# Designing a minibinder for Mediator subunit 28

The target is Mediator of RNA polymerase II transcription subunit 28.

Target sequence: MSDASSSSLHTLLEQLSLELHECLGKIIPDINEEALNQTKKAEYPDKYEEVERIKEKLVENQTHKFLSVAKQLEIEFNKIVFSERQTEEVILKEEIDGLRQTIGQQKEVITKYTLLMKQWTKEFKELEDENKIPI

Starting binder: RRSRRRSLIRMLNALRTIVTAVVPLIILKARGDDDEDAIEEAAERAEEAADDLEEADPDTSPLVEEVKEFTRAFRR

Modelled complex:
């Protein structure tokens, strides 16, 4: 199922590449088109203004398409990252709980050893005191 | 599995940078603004992010090439 998510992501990446390519075609006129536009502007200023307005609208629409695909990509990336984070958090939480259990068991062993050492110290001191007292 | 999530986060960050650099280039061109420093700065950001994107996932090479073609058109 993560392969299905990767396939959707690659489809959006291809669409983003296509929309950027379309942006380039609408934004950058070649040198011949620029020279022709200057001639049209001088001879037919009202028609030139309308053609430029239409071109500006086409660029705006294409930019919106590009941004729409980019937004879809962001949403899809965030879905995948969030899902993988949730899975990783579950696995790490289980590992943390297991480690806490082990630490608790180790603390019990340490506590038992500490009590045993206190008892041995007390017994040794009592034996030492008995050896000094017996006549 | 941690590596895949890191790669996806790197790709997302690179894509955000590409988009935030490309949109200013479009705006500068639409206004007829010749601010060469702003164009160069945006183009450099986009190209660096494109390289980061390709490093994060080589399957993004077609998009990376398109970004670089786009920025080269603005640099003359």
């Amino acid at each position: 199922m993560s392969d299905a998510s990767s396939s959707s992501l690659h489809t959006l990446l291809e669409q983003l590449s296509l929309e950027l390519h379309e942006c380039l075609g609408k934004i950058i006129p070649d040198i011949n088109e620029e020279a022709l536009n200057q001639t049209k502007k001088a001879e037919y200023p009202d028609k030139y203004e309308e053609v430029e307005r239409i071109k500006e609208k086409l660029v705006e629409n294409q930019t919106h398409k590009f941004l729409s695909v980019a937004k879809q990509l962001e949403i899809e990336f965030n879905k995948i990252v969030f899902s993988e984070r949730q899975t990783e958090e579950v696995i790490l939480k289980e590992e943390i709980d297991g480690l806490r259990q082990t630490i608790g068991q180790q603390k019990e062993v340490i506590t038992k050893y500490t009590l045993l050492m206190k008892q041995w110290t007390k017994e040794f001191k009592e034996l030492e005191d008995e050896n000094k007292i017996p006549i | 599995r941690r590596s895949r999530r890191r790669s996806l986060i790197r790709m997302l960050n690179a894509l955000r940078t590409i988009v935030t650099a490309v949109v200013p280039l479009i705006i500068l061109k639409a206004r007829g603004d010749d601010d060469e420093d702003a164009i160069e700065e945006a183009a450099e950001r986009a190209e660096e992010a494109a390289d980061d994107l390709e490093e994060a996932d080589p399957d993004t090479s077609p998009l990376v090439e398109e970004v670089k073609e786009f920025t080269r058109a603005f640099r003359r």

All structures here are modeled, so every effect on binding is a prediction rather than a measurement.

## 1. Position 59

For the variant with D to Y at binder position 59, predicted affinity holds steady. D59, in a loop, only grazes target H10, whereas tyrosine rests against it and hydrogen-bonds to target E14. The added contacts bring no clear benefit, and D59 stays.

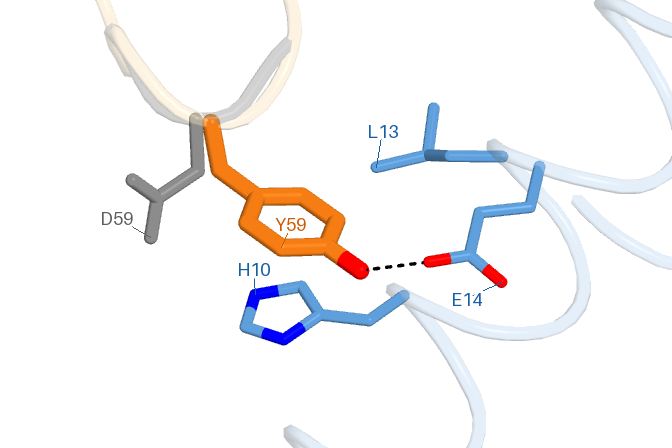
D to Y at position 59 near target H10, L13 and E14, with the old side chain gray, the new one orange and target residues blue. Each close-up shows one of several predicted models, with close polar atoms joined by dashes; a bond that most other predictions lack is treated as absent in the text.

## 2. Position 12

Should L to R at position 12 be adopted, the target is expected to be held more tightly. Both residues lie against target E74 and F77 from helix 1, but arginine adds a hydrogen bond to target N78. A nonpolar stem with a polar tip probably suits this mixed surface. This variant becomes the baseline.

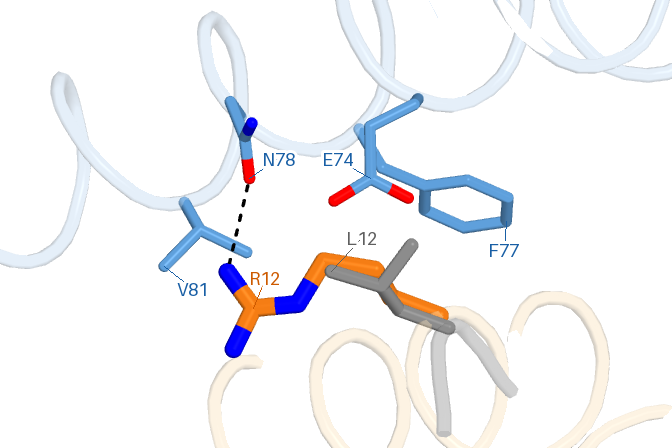
L to R at position 12, beside target E74, F77 and N78.

## 3. Position 4

The computed verdict on R to F at position 4 is neutral. The helix 1 salt bridge to target E84 gives way to simple packing, while binder R1 picks up a bridge to E84, possibly compensating. R4 stays.

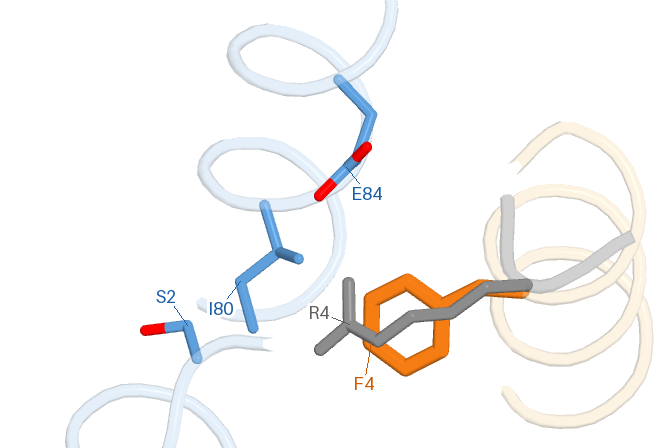
R to F at position 4, near target I80 and E84.

## 4. Position 66

Introducing E to F at position 66 decreases predicted affinity. From helix 3, glutamate contacts target L20 and H21 and hydrogen-bonds to the side chain and backbone of H21. Phenylalanine extends the packing to target L24 but cannot make those bonds, and binder L63 and V67 lose contact with target L16 and L20, respectively. Both lost bonding and disruptive bulk may contribute. E66 stays.

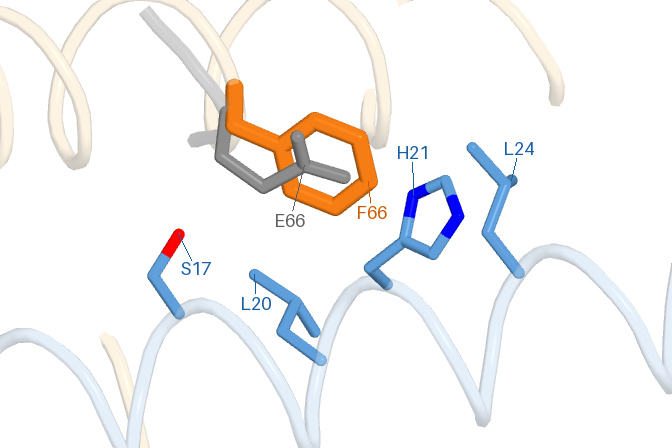
E to F at position 66, facing target L20, H21 and L24.

## 5. Position 15

With L to V at position 15, modeled affinity rises. Leucine reaches target L13 and F77 from helix 1, while valine touches only F77. Elsewhere, binder D57 gains a hydrogen bond to target H10, and binder D59 settles against the same histidine. The smaller side chain may let the binder seat better, though the contacts do not establish this. The swap joins the baseline.

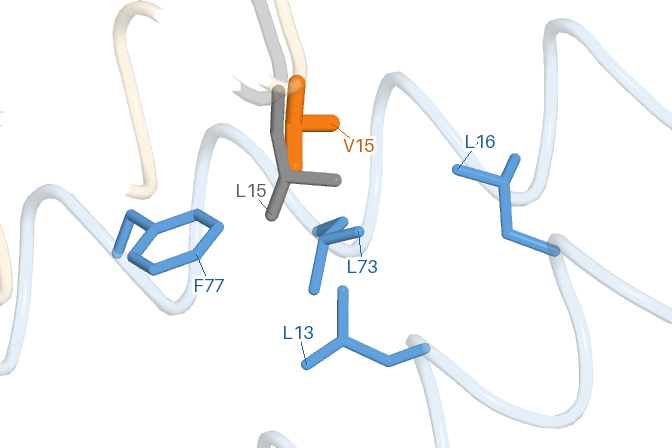
L to V at position 15, among target L13, L73 and F77.

## 6. Positions 1 and 30

For the variant with R to S at position 1 and A to Q at position 30, predicted affinity improves. Both residues at position 1 merely brush the target near E84. In helix 1, A30 hardly reaches target E56, whereas the longer glutamine rests on target V59. That contact may help, but the swaps' effects cannot be separated. Both enter the baseline.

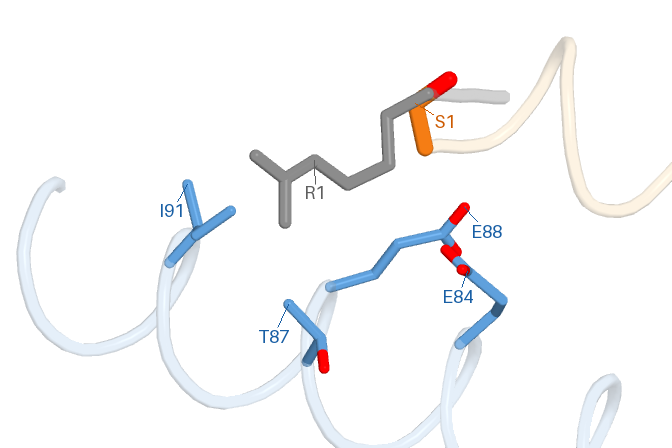
R to S at position 1, near target E84, T87, E88 and I91.

## 7. Position 69

Should I replace E at position 69, the modeled grip on the target stays about the same. Glutamate leans on target L24 from helix 3, while isoleucine, although hydrophobic, scarcely meets it. This contact appears to matter little. E69 stays.

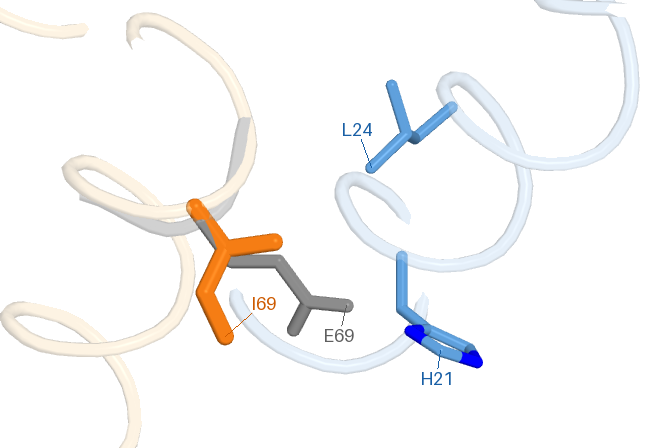
E to I at position 69, near target H21 and L24.

## 8. Position 59

The swap of D to E at position 59 is predicted to be inconsequential. The longer acid packs against target H10 and hydrogen-bonds to it, where aspartate makes only glancing contact. As with tyrosine, a closer approach brings no clear gain, so D59 remains.

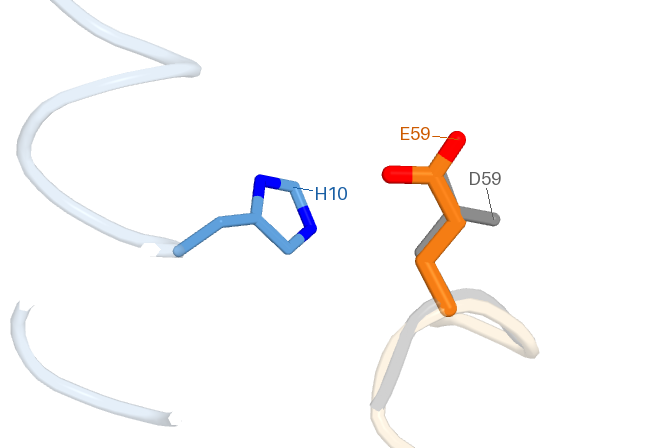
D to E at position 59, beside target H10.

## 9. Position 5

Introducing R to L at position 5 leaves predicted affinity essentially unchanged. From helix 1, arginine lies against target V81, E84 and R85 and forms a salt bridge with target E88. Leucine keeps the V81 and R85 contacts and removes the like charge beside R85, while binder R2 takes over the bridge. These effects may cancel. R5 stays.

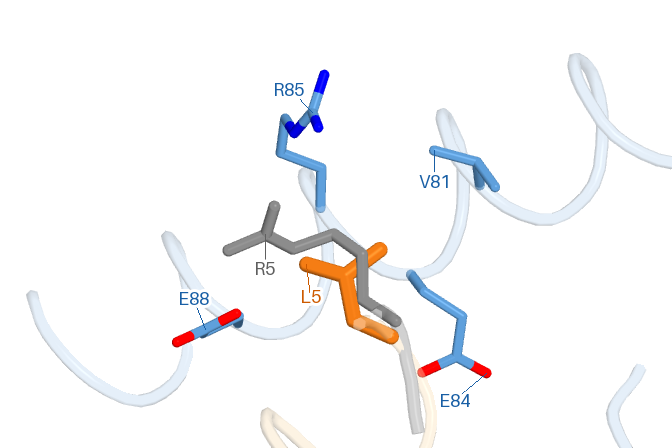
R to L at position 5, among target V81, E84, R85 and E88.

## 10. Position 60

With T to S at position 60, computed affinity holds steady. Threonine in this loop only skims target L13, and serine skims target H10 and L13, so the lost methyl group seems to contribute little. T60 stays.

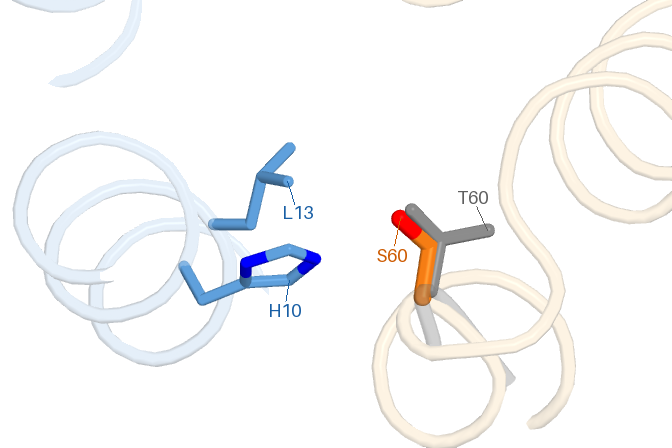
T to S at position 60, near target H10 and L13.

## 11. Positions 29 and 71

For the variant with K to R at position 29 and T to A at position 71, predicted affinity is about level. Arginine keeps lysine's contact with target I27 from helix 1 and adds a hydrogen bond to its backbone. Position 71, in helix 3, has no stable target contact either way. Neither swap is kept.

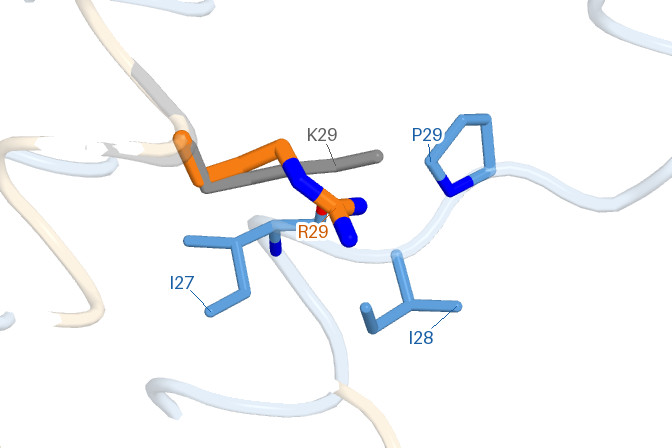
K to R at position 29, beside target I27, I28 and P29.

## 12. Position 4

Should R to F at position 4 be made in the current baseline, the target is expected to be held equally tightly. Packing on target E84 survives, but the salt bridge does not. With S now at binder position 1, no arginine there can substitute, suggesting that the bridge is dispensable. R4 remains.

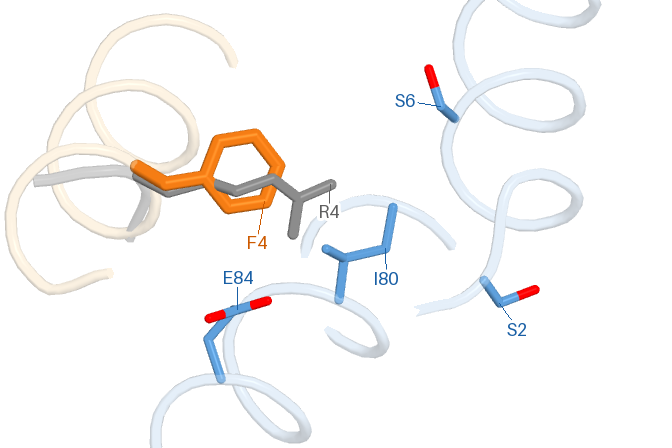
R to F at position 4, near target S2, S6, I80 and E84.

## 13. Positions 5 and 19

The computed verdict on R to N at position 5 with V to M at position 19 is unfavorable. Asparagine loses the salt bridge to target E88 and most of the contact with target V81, E84 and R85. Methionine, in helix 1, keeps valine's contacts with target F66 and A70 and adds L67. Since leucine is tolerated at position 5, lost packing is a likelier cause than lost charge, but crowding by methionine could also be responsible. Both swaps are dropped.

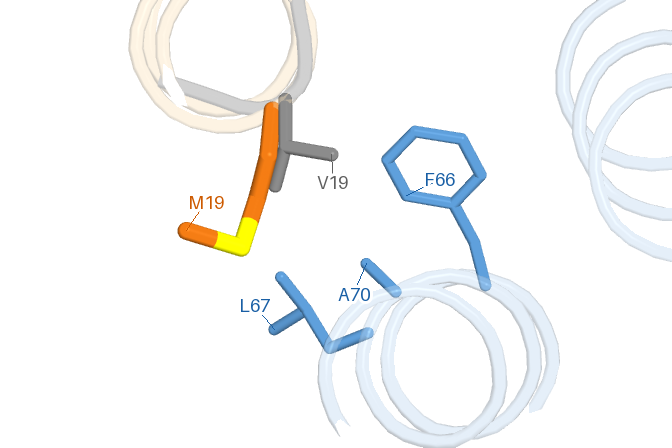
V to M at position 19, facing target F66, L67 and A70.

## 14. Positions 29 and 67

Introducing K to R at position 29 with V to T at position 67 leaves modeled affinity about the same. Arginine again bonds to the backbone of target I27, this time without packing against it. In helix 3, the more polar threonine loosens valine's contact with target L20. Small effects could be offsetting each other, and the baseline stands.

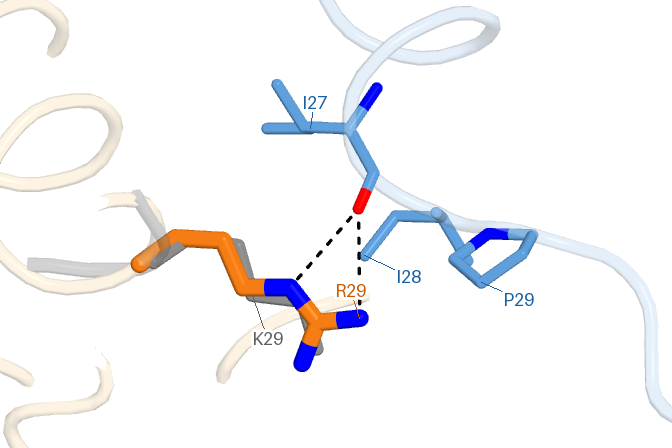
K to R at position 29, near target I27, I28 and P29.

## 15. Position 47

With E to D at position 47, predicted affinity holds steady. Neither acid engages the target from this helix 2 site, and the charge is conserved. E47 stays.

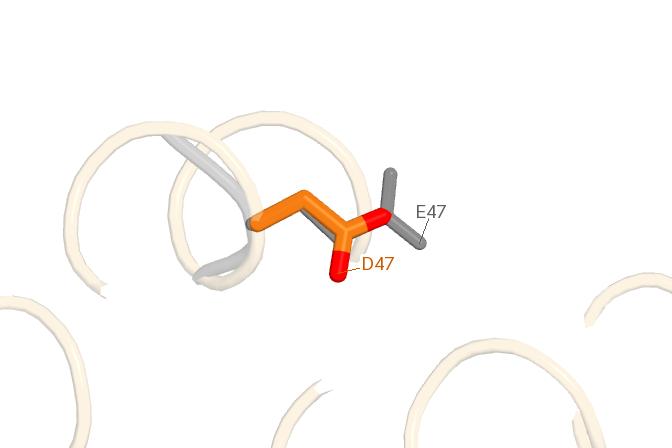
E to D at position 47, with no target residue close enough to draw.

## 16. Position 55

For the variant with E to A at position 55, computed affinity is little changed. The swap removes a charge from helix 2, but neither residue makes lasting contact with the target. E55 stays.

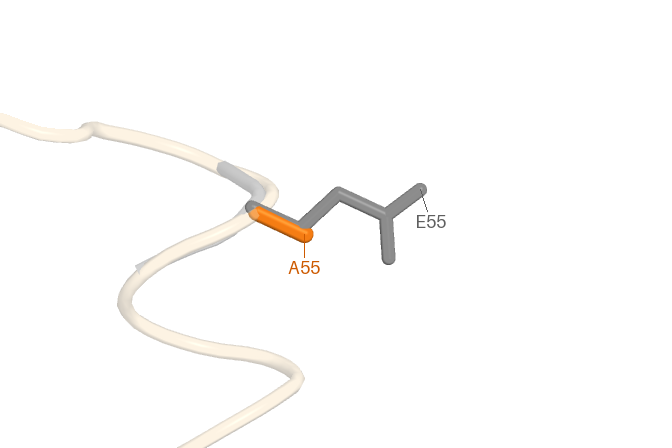
E to A at position 55, with the old binder laid onto the new pose and no target residue nearby.

## 17. Position 36

Should E to P at position 36 be adopted, the expected hold on the target is much the same. Neither residue has a steady target contact. Proline can break helices, but it is probably tolerated here because it sits near the start of helix 2. E36 stays.

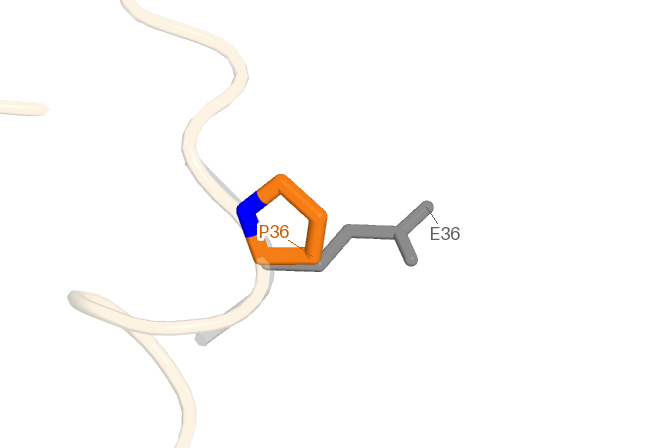
E to P at position 36, with no target residue in range.

## 18. Position 12

The predicted verdict on R to Q at position 12 is neutral. Glutamine preserves the packing on target E74 and F77 and the hydrogen bond to target N78, and adds one to E74. This suggests that hydrogen bonding matters more here than positive charge. R12 stays.

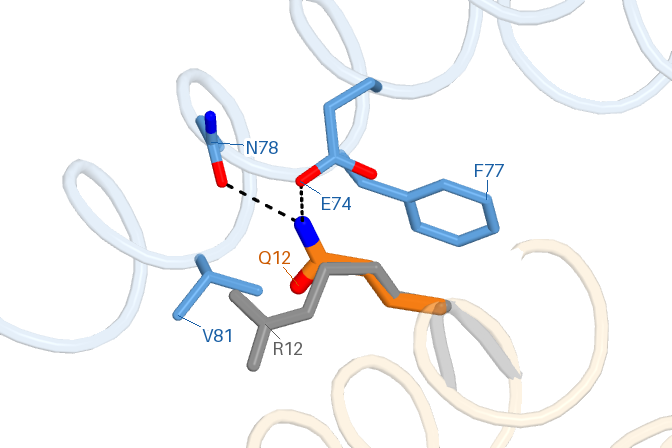
R to Q at position 12, beside target E74, F77 and N78.

## What the target wants

The best design comes from variant 6 and carries R to S at position 1, L to R at position 12, L to V at position 15 and A to Q at position 30. Its modeled interface is confident, and it is predicted to bind far better than the starting binder.

Final binder: SRSRRRSLIRMRNAVRTIVTAVVPLIILKQRGDDDEDAIEEAAERAEEAADDLEEADPDTSPLVEEVKEFTRAFRR

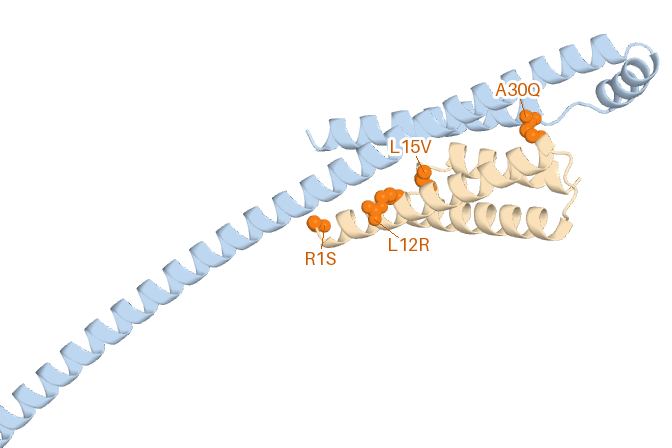
The final complex, with the target pale blue, the binder pale orange and side chains that differ from the start as orange spheres.

The predictions favor a hydrophobic face on helices 1 and 3. Binder L8, M11 and V15 meet target F77, binder V19 and V22 meet target F66, and binder I26, L63, V67, F70 and F74 cover the target stretch from L16 to I27. Most of these positions are never varied, but at 15 valine is preferred to leucine.

Around that face, the models favor a long hydrogen-bonding side chain at position 12, either R or Q, to reach target N78, and glutamate at 66 to bond with target H21. Position 5 appears to need enough length to cover target V81, with or without charge. S1 and Q30 are favored as a pair.

The predictions argue against phenylalanine at 66 and against combining asparagine at 5 with methionine at 19. They show no clear reward for extra contacts from positions 29 and 59, or for the swaps tried in helix 2.